A nanobody against a bacterial DUF5615 domain-containing protein

We start with a nanobody of 118 residues, sitting against the C-terminal part of its target, a bacterial DUF5615 domain-containing protein. Every structure and binding outcome here comes from computation, and none has been measured.

Here is the target: MKVRFLLDENLSPRLKLAILRLNPHLDVLRVGESEAPALGTLDPDILIYLQSSQRILLTDNRKSMPQHLEAHWACGGFIWGLFWLRPKASLRELAENIILIWETTEAEEWKDQLIWIPLQ

And here is the starting nanobody: ELQLVESGGGLVQAGGSLTVSCAASGRISDLKMTGWSRQAPGKERELVAVIIFSRLISYADTVKGRFTISRDNAKNTLYLQMNSLKPEDTAMYYCAASYRIGVDWEYWGQGTQVTVSG

A model of the two together, with the target as the first chain:
Amino acid sequence: MKVRFLLDENLSPRLKLAILRLNPHLDVLRVGESEAPALGTLDPDILIYLQSSQRILLTDNRKSMPQHLEAHWACGGFIWGLFWLRPKASLRELAENIILIWETTEAEEWKDQLIWIPLQ
Amino acid sequence: ELQLVESGGGLVQAGGSLTVSCAASGRISDLKMTGWSRQAPGKERELVAVIIFSRLISYADTVKGRFTISRDNAKNTLYLQMNSLKPEDTAMYYCAASYRIGVDWEYWGQGTQVTVSG
């Protein structure tokens, strides 16, 4: 399956635009959009959405998300991957990495994988 | 325990080419990360190239366009083709692998020496 993405509400909306400018065929939603979780949706409910929607989460939330992931796994849940954004990365670097990942990997390969992007 | 054994190092003239190989004792297709690092005398080990899953490849900026990483799943072997070699490429080259994605490599080979003269 092709990789699909959900952008966390705290990320710049310009990131979605940068990704789609490079390739408009990517399936990218942002929290708060009509087919995505509403703004302010709590992390446990975001994880349930990610599992059912087959989307990788892009987020800068490194504090509380690990705890919620462990609870999600303990209940038998899984995710289709999670990417943490490196703090100094440009929108261009991030968008280019997302395109490369979409072109060269499958959604099933990212199951329960956590990585930092851009890839180093 | 997975074991990694490098081979194919040697002395080569500047501008020349060399391929190093890494034989894995287990099924290489089960590894999520496979790659090459290098260490020159008095320097820290640096990542040279990595394959994530089967097709996601990344190179250090210092080797882009000159080096090619590949693997042969049937032979359980990882390769690094090095072209347009420079004296700065002189180093011990280490194969590395992991069953998990992350910053830490789980398994390392013993290394193979590449020396570029001229």

We number sequentially along each chain, without an antibody numbering scheme. Most of the contact comes from the nanobody's second binding loop, CDR2. Its Ile52, Phe53 and Leu56 cover a largely nonpolar patch around the target's Leu100, Trp110 and Leu119, while its Arg55 hydrogen-bonds to the target's backbone at the end of a helix. Lys32 in CDR1 and Ile101 in CDR3 meet a target strand around Gln113.

The modeled complex suggests that F53L, compared with the starting design, greatly loosens binding. The nanobody's Phe53 rests against the target's Thr105, Glu109 and Trp110, and with leucine there is no reliable placement of the binder. Leucine is still hydrophobic, so the likely loss is the broad, flat face of the ring. We keep phenylalanine.

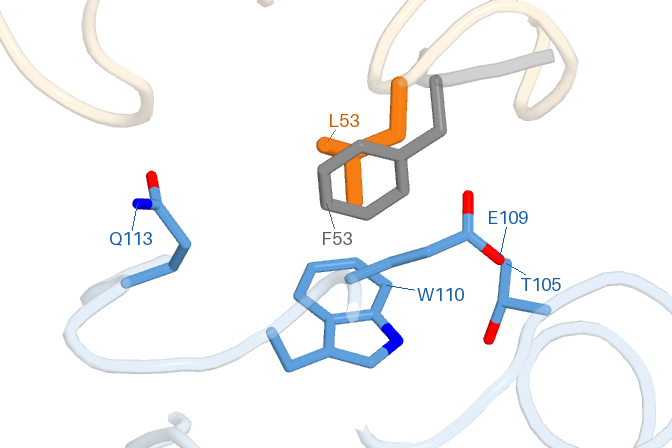
F53L, with the old side chain in gray, the new one in orange, and target residues Thr105, Glu109, Trp110 and Gln113 in blue. Throughout, dashed lines are the polar contacts of just the one model drawn; a bond that most other predictions lack is treated as absent in the text.

The model suggests that R55H leaves affinity lower than before. Arg55 in CDR2 hydrogen-bonds to the backbone of the target's Glu103 and Thr104, and also lies against Thr104. Histidine's contacts are uncertain, but it is shorter and usually uncharged, and probably cannot serve the exposed carbonyls of a helix end as well. Arginine stays.

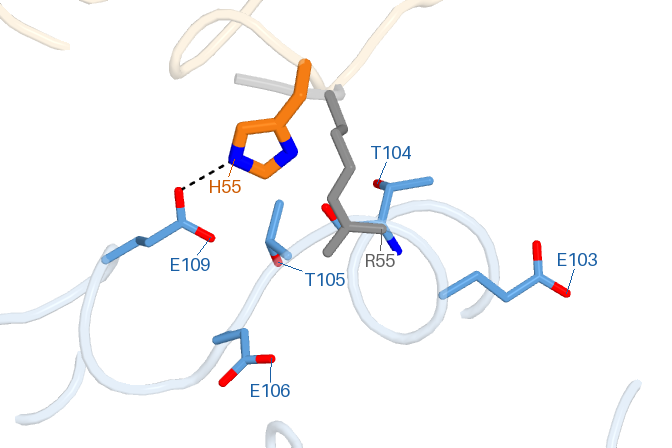
R55H beside target residues Glu103, Thr104, Thr105, Glu106 and Glu109.

Now, when it comes to I101L, predicted binding gets much worse. Ile101 in CDR3 touches Gln113 and Ile115 on the target's strand, whereas the leucine variant has no well-defined fit. These side chains are the same size and differ in where they branch, which suggests that leucine puts its bulk where the strand leaves little room. We set it aside.

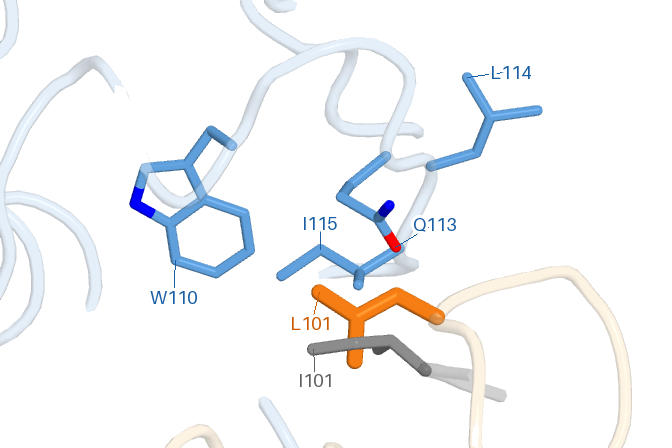
I101L with the target's Trp110, Gln113, Leu114 and Ile115.

In the modeled complex, L56M loosens binding sharply. Leu56 in CDR2 nestles among the target's Leu100, Thr105, Trp110 and Leu119. We cannot say where methionine settles, but a longer, more flexible chain may fill that space less snugly than compact, branched leucine. The starting design remains the best design so far.

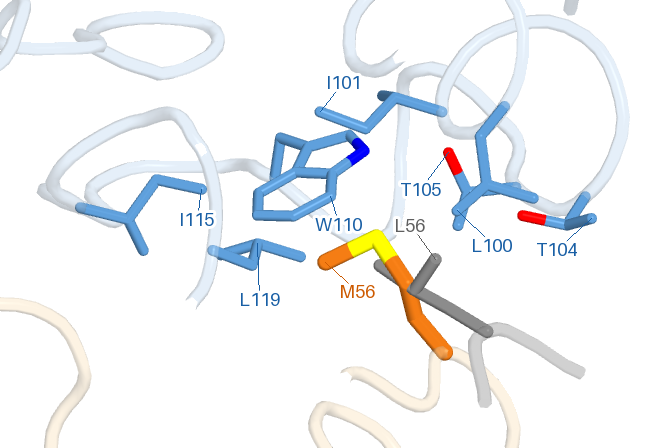
L56M among target residues including Leu100, Thr105, Trp110 and Leu119.

The model suggests that R55Q leaves affinity far lower. Glutamine can donate hydrogen bonds, yet no dependable arrangement emerges to replace arginine's hold on the backbone of the target's Glu103 and Thr104. Its shorter reach and lack of charge could both matter, and we do not carry it forward.

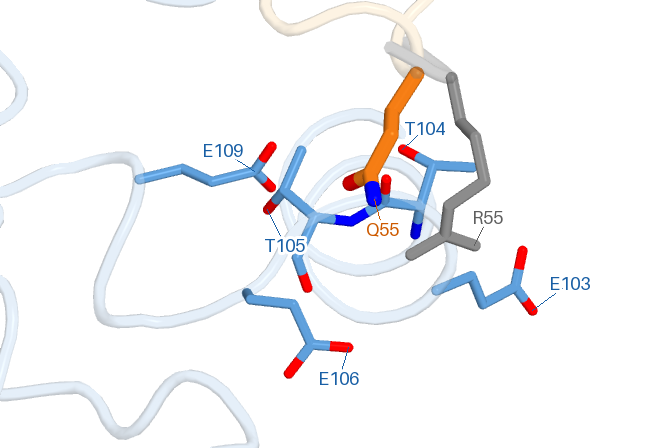
R55Q laid onto the earlier design's pose, near the target's Glu103, Thr104 and Thr105.

When it comes to I52A, computed binding gets much worse. Ile52 in CDR2 leans on Leu119, in the target's terminal loop. Alanine leaves only a methyl group, and the complex becomes uncertain, presumably because that hydrophobic contact needs more bulk. Isoleucine stays.

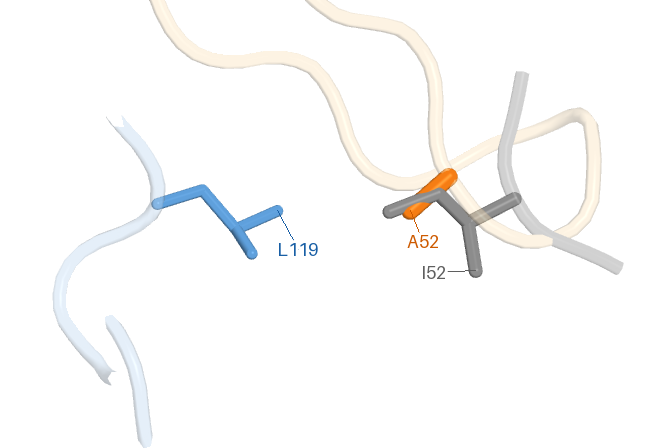
I52A next to the target's Leu119.

The modeled complex suggests that R55K greatly weakens binding. Lysine keeps the positive charge, but gives no trustworthy picture of contact with the target's Glu103 and Thr104. So charge alone seems insufficient. Arginine's flat guanidinium group can offer hydrogen bonds to neighboring carbonyls at once, a geometry that lysine's amine cannot easily copy. We keep arginine.

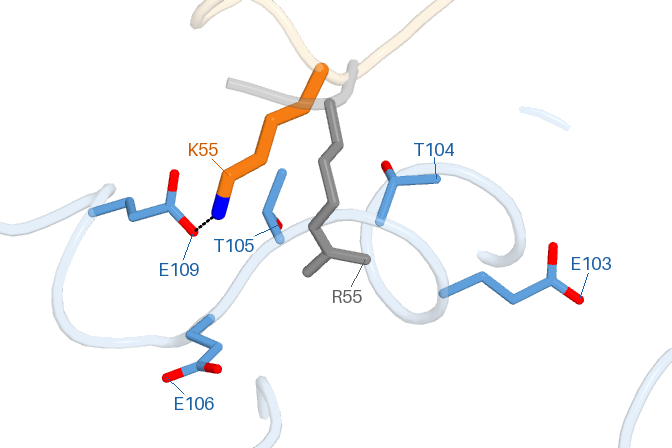
R55K alongside the target's Glu103, Thr104, Thr105, Glu106 and Glu109.

According to the model, F53K leaves affinity far below where it was. You might expect lysine to pair with the target's Glu109, which the original ring touches along with Thr105 and Trp110, but the prediction is too uncertain to show such a pairing. As with leucine, losing the aromatic surface is a plausible cause, and phenylalanine stays.

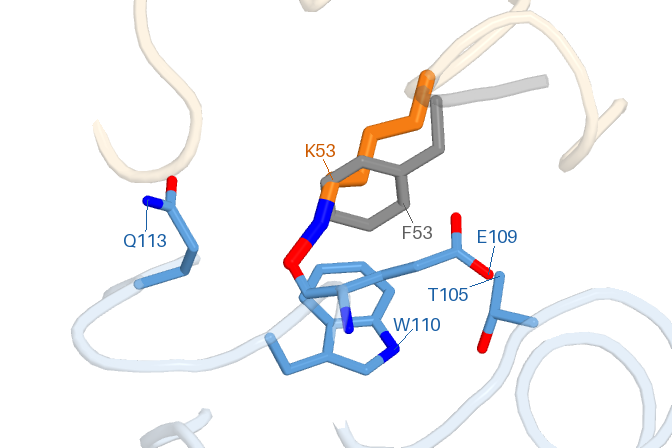
F53K facing target residues Thr105, Glu109, Trp110 and Gln113.

Now, with K32W, predicted binding gets much worse. Lys32 in CDR1 lies against the target's Gln113, and the tryptophan variant cannot be placed with confidence. A rigid double ring may crowd a spot that suits a slender, polar side chain, though this replacement cannot separate size from charge. We still hold the starting design.

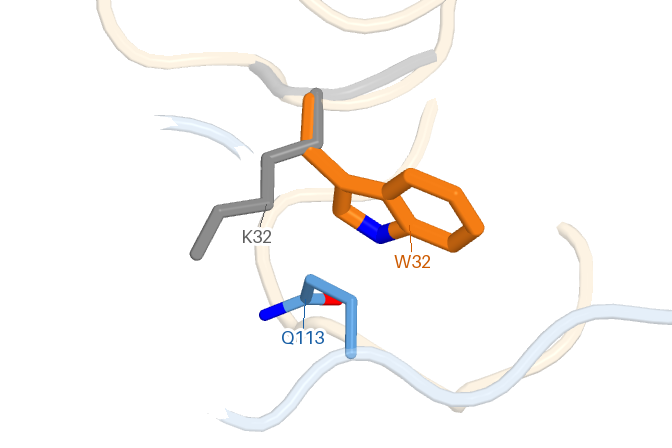
K32W laid onto the earlier design's pose, beside the target's Gln113.

The modeled complex suggests that S58T tightens binding. Ser58 in CDR2 has no consistent contact with the target, while threonine reaches the target's Leu119. Threonine keeps the hydroxyl and adds a methyl group, which probably extends the nonpolar surface that the nanobody's Ile52 and Leu56 already present to that leucine. This variant becomes the best design so far.

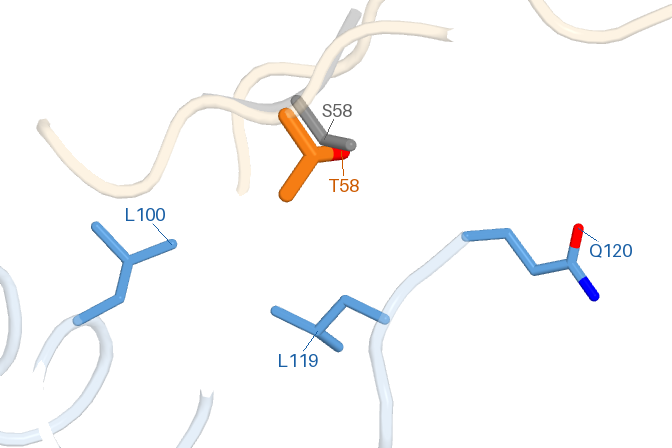
S58T with target residues Leu100, Leu119 and Gln120.

The model suggests that I101A, added to that design, leaves affinity higher than before. Isoleucine touches the target's Gln113 and Ile115. Alanine gives up Ile115, stays against Gln113, and gains a hydrogen bond to it through the nanobody's backbone. The smaller side chain may let CDR3 come closer to the strand, which would also fit the result with leucine. The best design so far now carries both S58T and I101A.

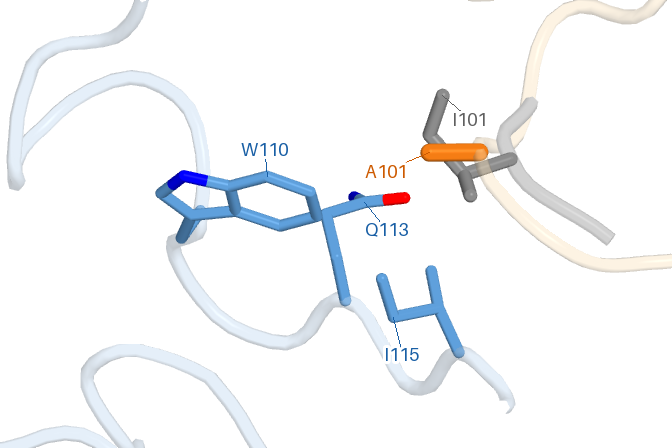
I101A against the target's Trp110, Gln113 and Ile115.

When it comes to R55Y on this new background, predicted binding gets much worse. Arginine's hydrogen bonds to the target's Glu103 and Thr104 give way to an unresolved interface. Tyrosine is long, but a neutral hydroxyl on a stiff ring appears to be a poor substitute for guanidinium on a flexible chain. Arginine is retained.

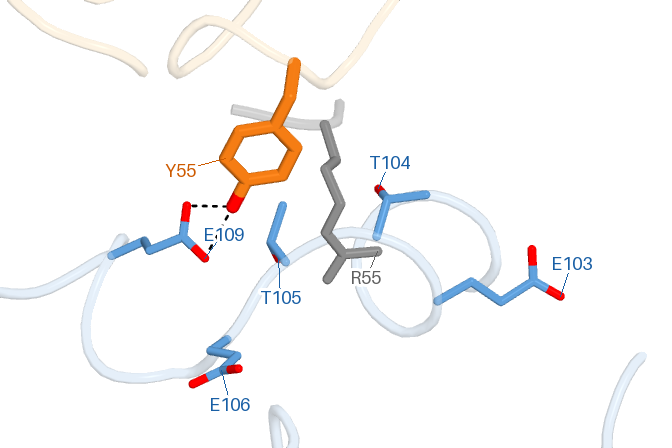
R55Y near target residues Glu103, Thr104, Thr105, Glu106 and Glu109.

In the modeled complex, L56W greatly loosens binding relative to the best design so far. Leucine fits between the target's Leu100, Thr105, Trp110 and Leu119, and tryptophan, which finds no convincing position, is probably too large. Taken with methionine, this suggests that the site selects for shape as well as hydrophobicity. We keep leucine.

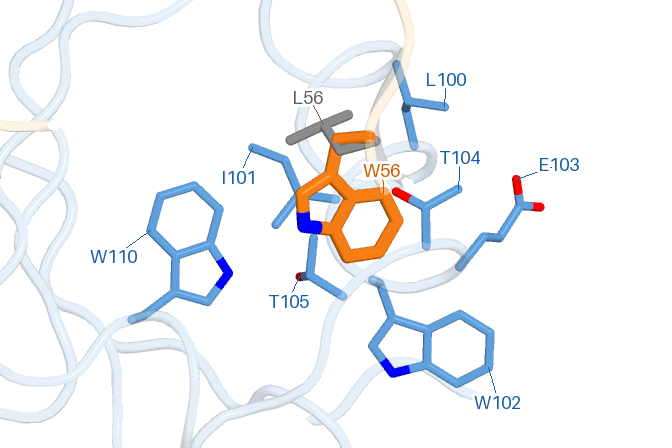
L56W laid onto the earlier design's pose, among target residues including Leu100, Thr105 and Trp110.

The model suggests that I52T leaves affinity far lower. Threonine branches as isoleucine does, but it is shorter and brings a hydroxyl to the position that meets the target's Leu119. Its own contacts cannot be established. As with alanine, the likely cost is lost nonpolar surface, so isoleucine stays.

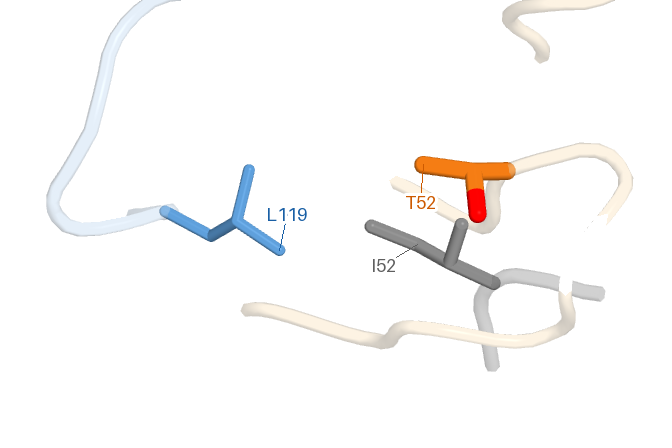
I52T beside the target's Leu119.

Now, when it comes to A101G, computed binding gets much worse. Alanine both touches and hydrogen-bonds to the target's Gln113, while the glycine variant has no clear binding geometry. Glycine could in principle make the same backbone bond, so the methyl group may matter for contact, or for keeping CDR3 from becoming too flexible. We keep alanine.

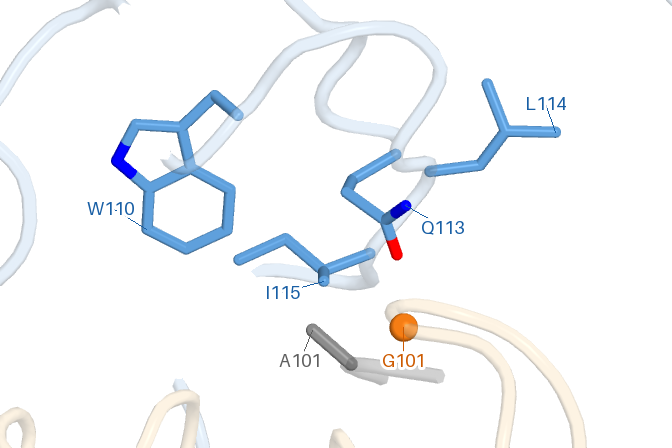
A101G with target residues Trp110, Gln113, Leu114 and Ile115.

The modeled complex suggests that R55G loosens binding severely. Glycine removes the whole side chain that bonds to the target's Glu103 and Thr104, and the nanobody's placement becomes doubtful. Losing that anchor is the simplest explanation, perhaps together with a floppier CDR2. This replacement is dropped.

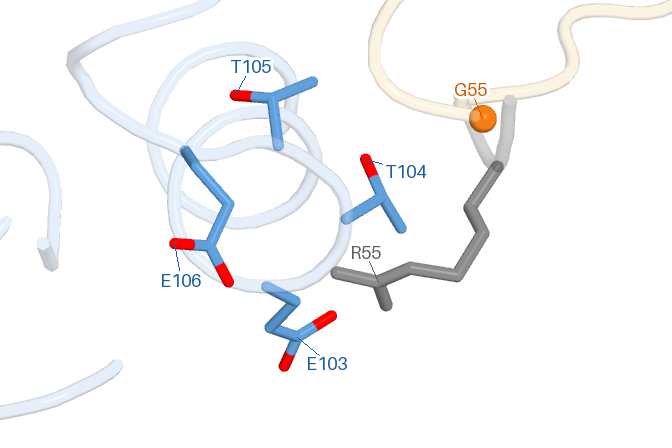
R55G laid onto the earlier design's pose, with the target's Glu103, Thr104, Thr105 and Glu106.

The best design overall therefore carries S58T and I101A: ELQLVESGGGLVQAGGSLTVSCAASGRISDLKMTGWSRQAPGKERELVAVIIFSRLITYADTVKGRFTISRDNAKNTLYLQMNSLKPEDTAMYYCAASYRAGVDWEYWGQGTQVTVSG

It is predicted to bind far better than the start, with moderate confidence in the modeled interface. The original CDR1 and CDR2 contacts remain, joined by Thr58 against the target's Leu119 and the backbone hydrogen bond from Ala101 to the target's Gln113. The nanobody's framework residue Leu47 also touches the target's Gln120, a contact we cannot assign to either replacement alone.

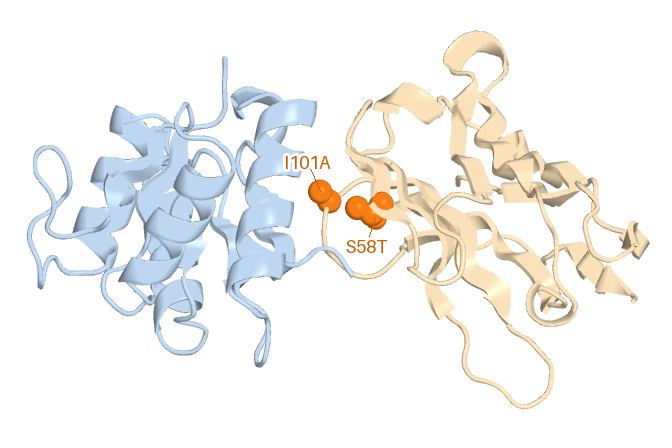
The whole final complex, with the target in pale blue, the nanobody in pale orange, and the side chains changed by S58T and I101A as orange spheres.

So what does this target want from a binder? The predictions favor a closely fitted hydrophobic surface on CDR2. That means an aromatic ring at position 53 against the target's Thr105, Glu109 and Trp110, and leucine at 56 among its Leu100, Trp110 and Leu119. Around that same Leu119, they favor isoleucine at 52 and threonine over serine at 58. At the end of the target's helix they favor arginine at 55, bonding to the backbone of Glu103 and Thr104. Beside the target's Gln113 they favor lysine over tryptophan at 32, and alanine at 101, apparently small enough to let the backbone approach.

The predictions argue against shrinking position 52 or making it polar, removing the ring at 53, and putting a longer or bulkier side chain at 56. They disfavor every substitute tried for arginine at 55, and both leucine and glycine at 101. And be wary of replacements that merely look conservative: at this site, lysine for arginine, leucine for isoleucine and methionine for leucine all carry a large predicted cost.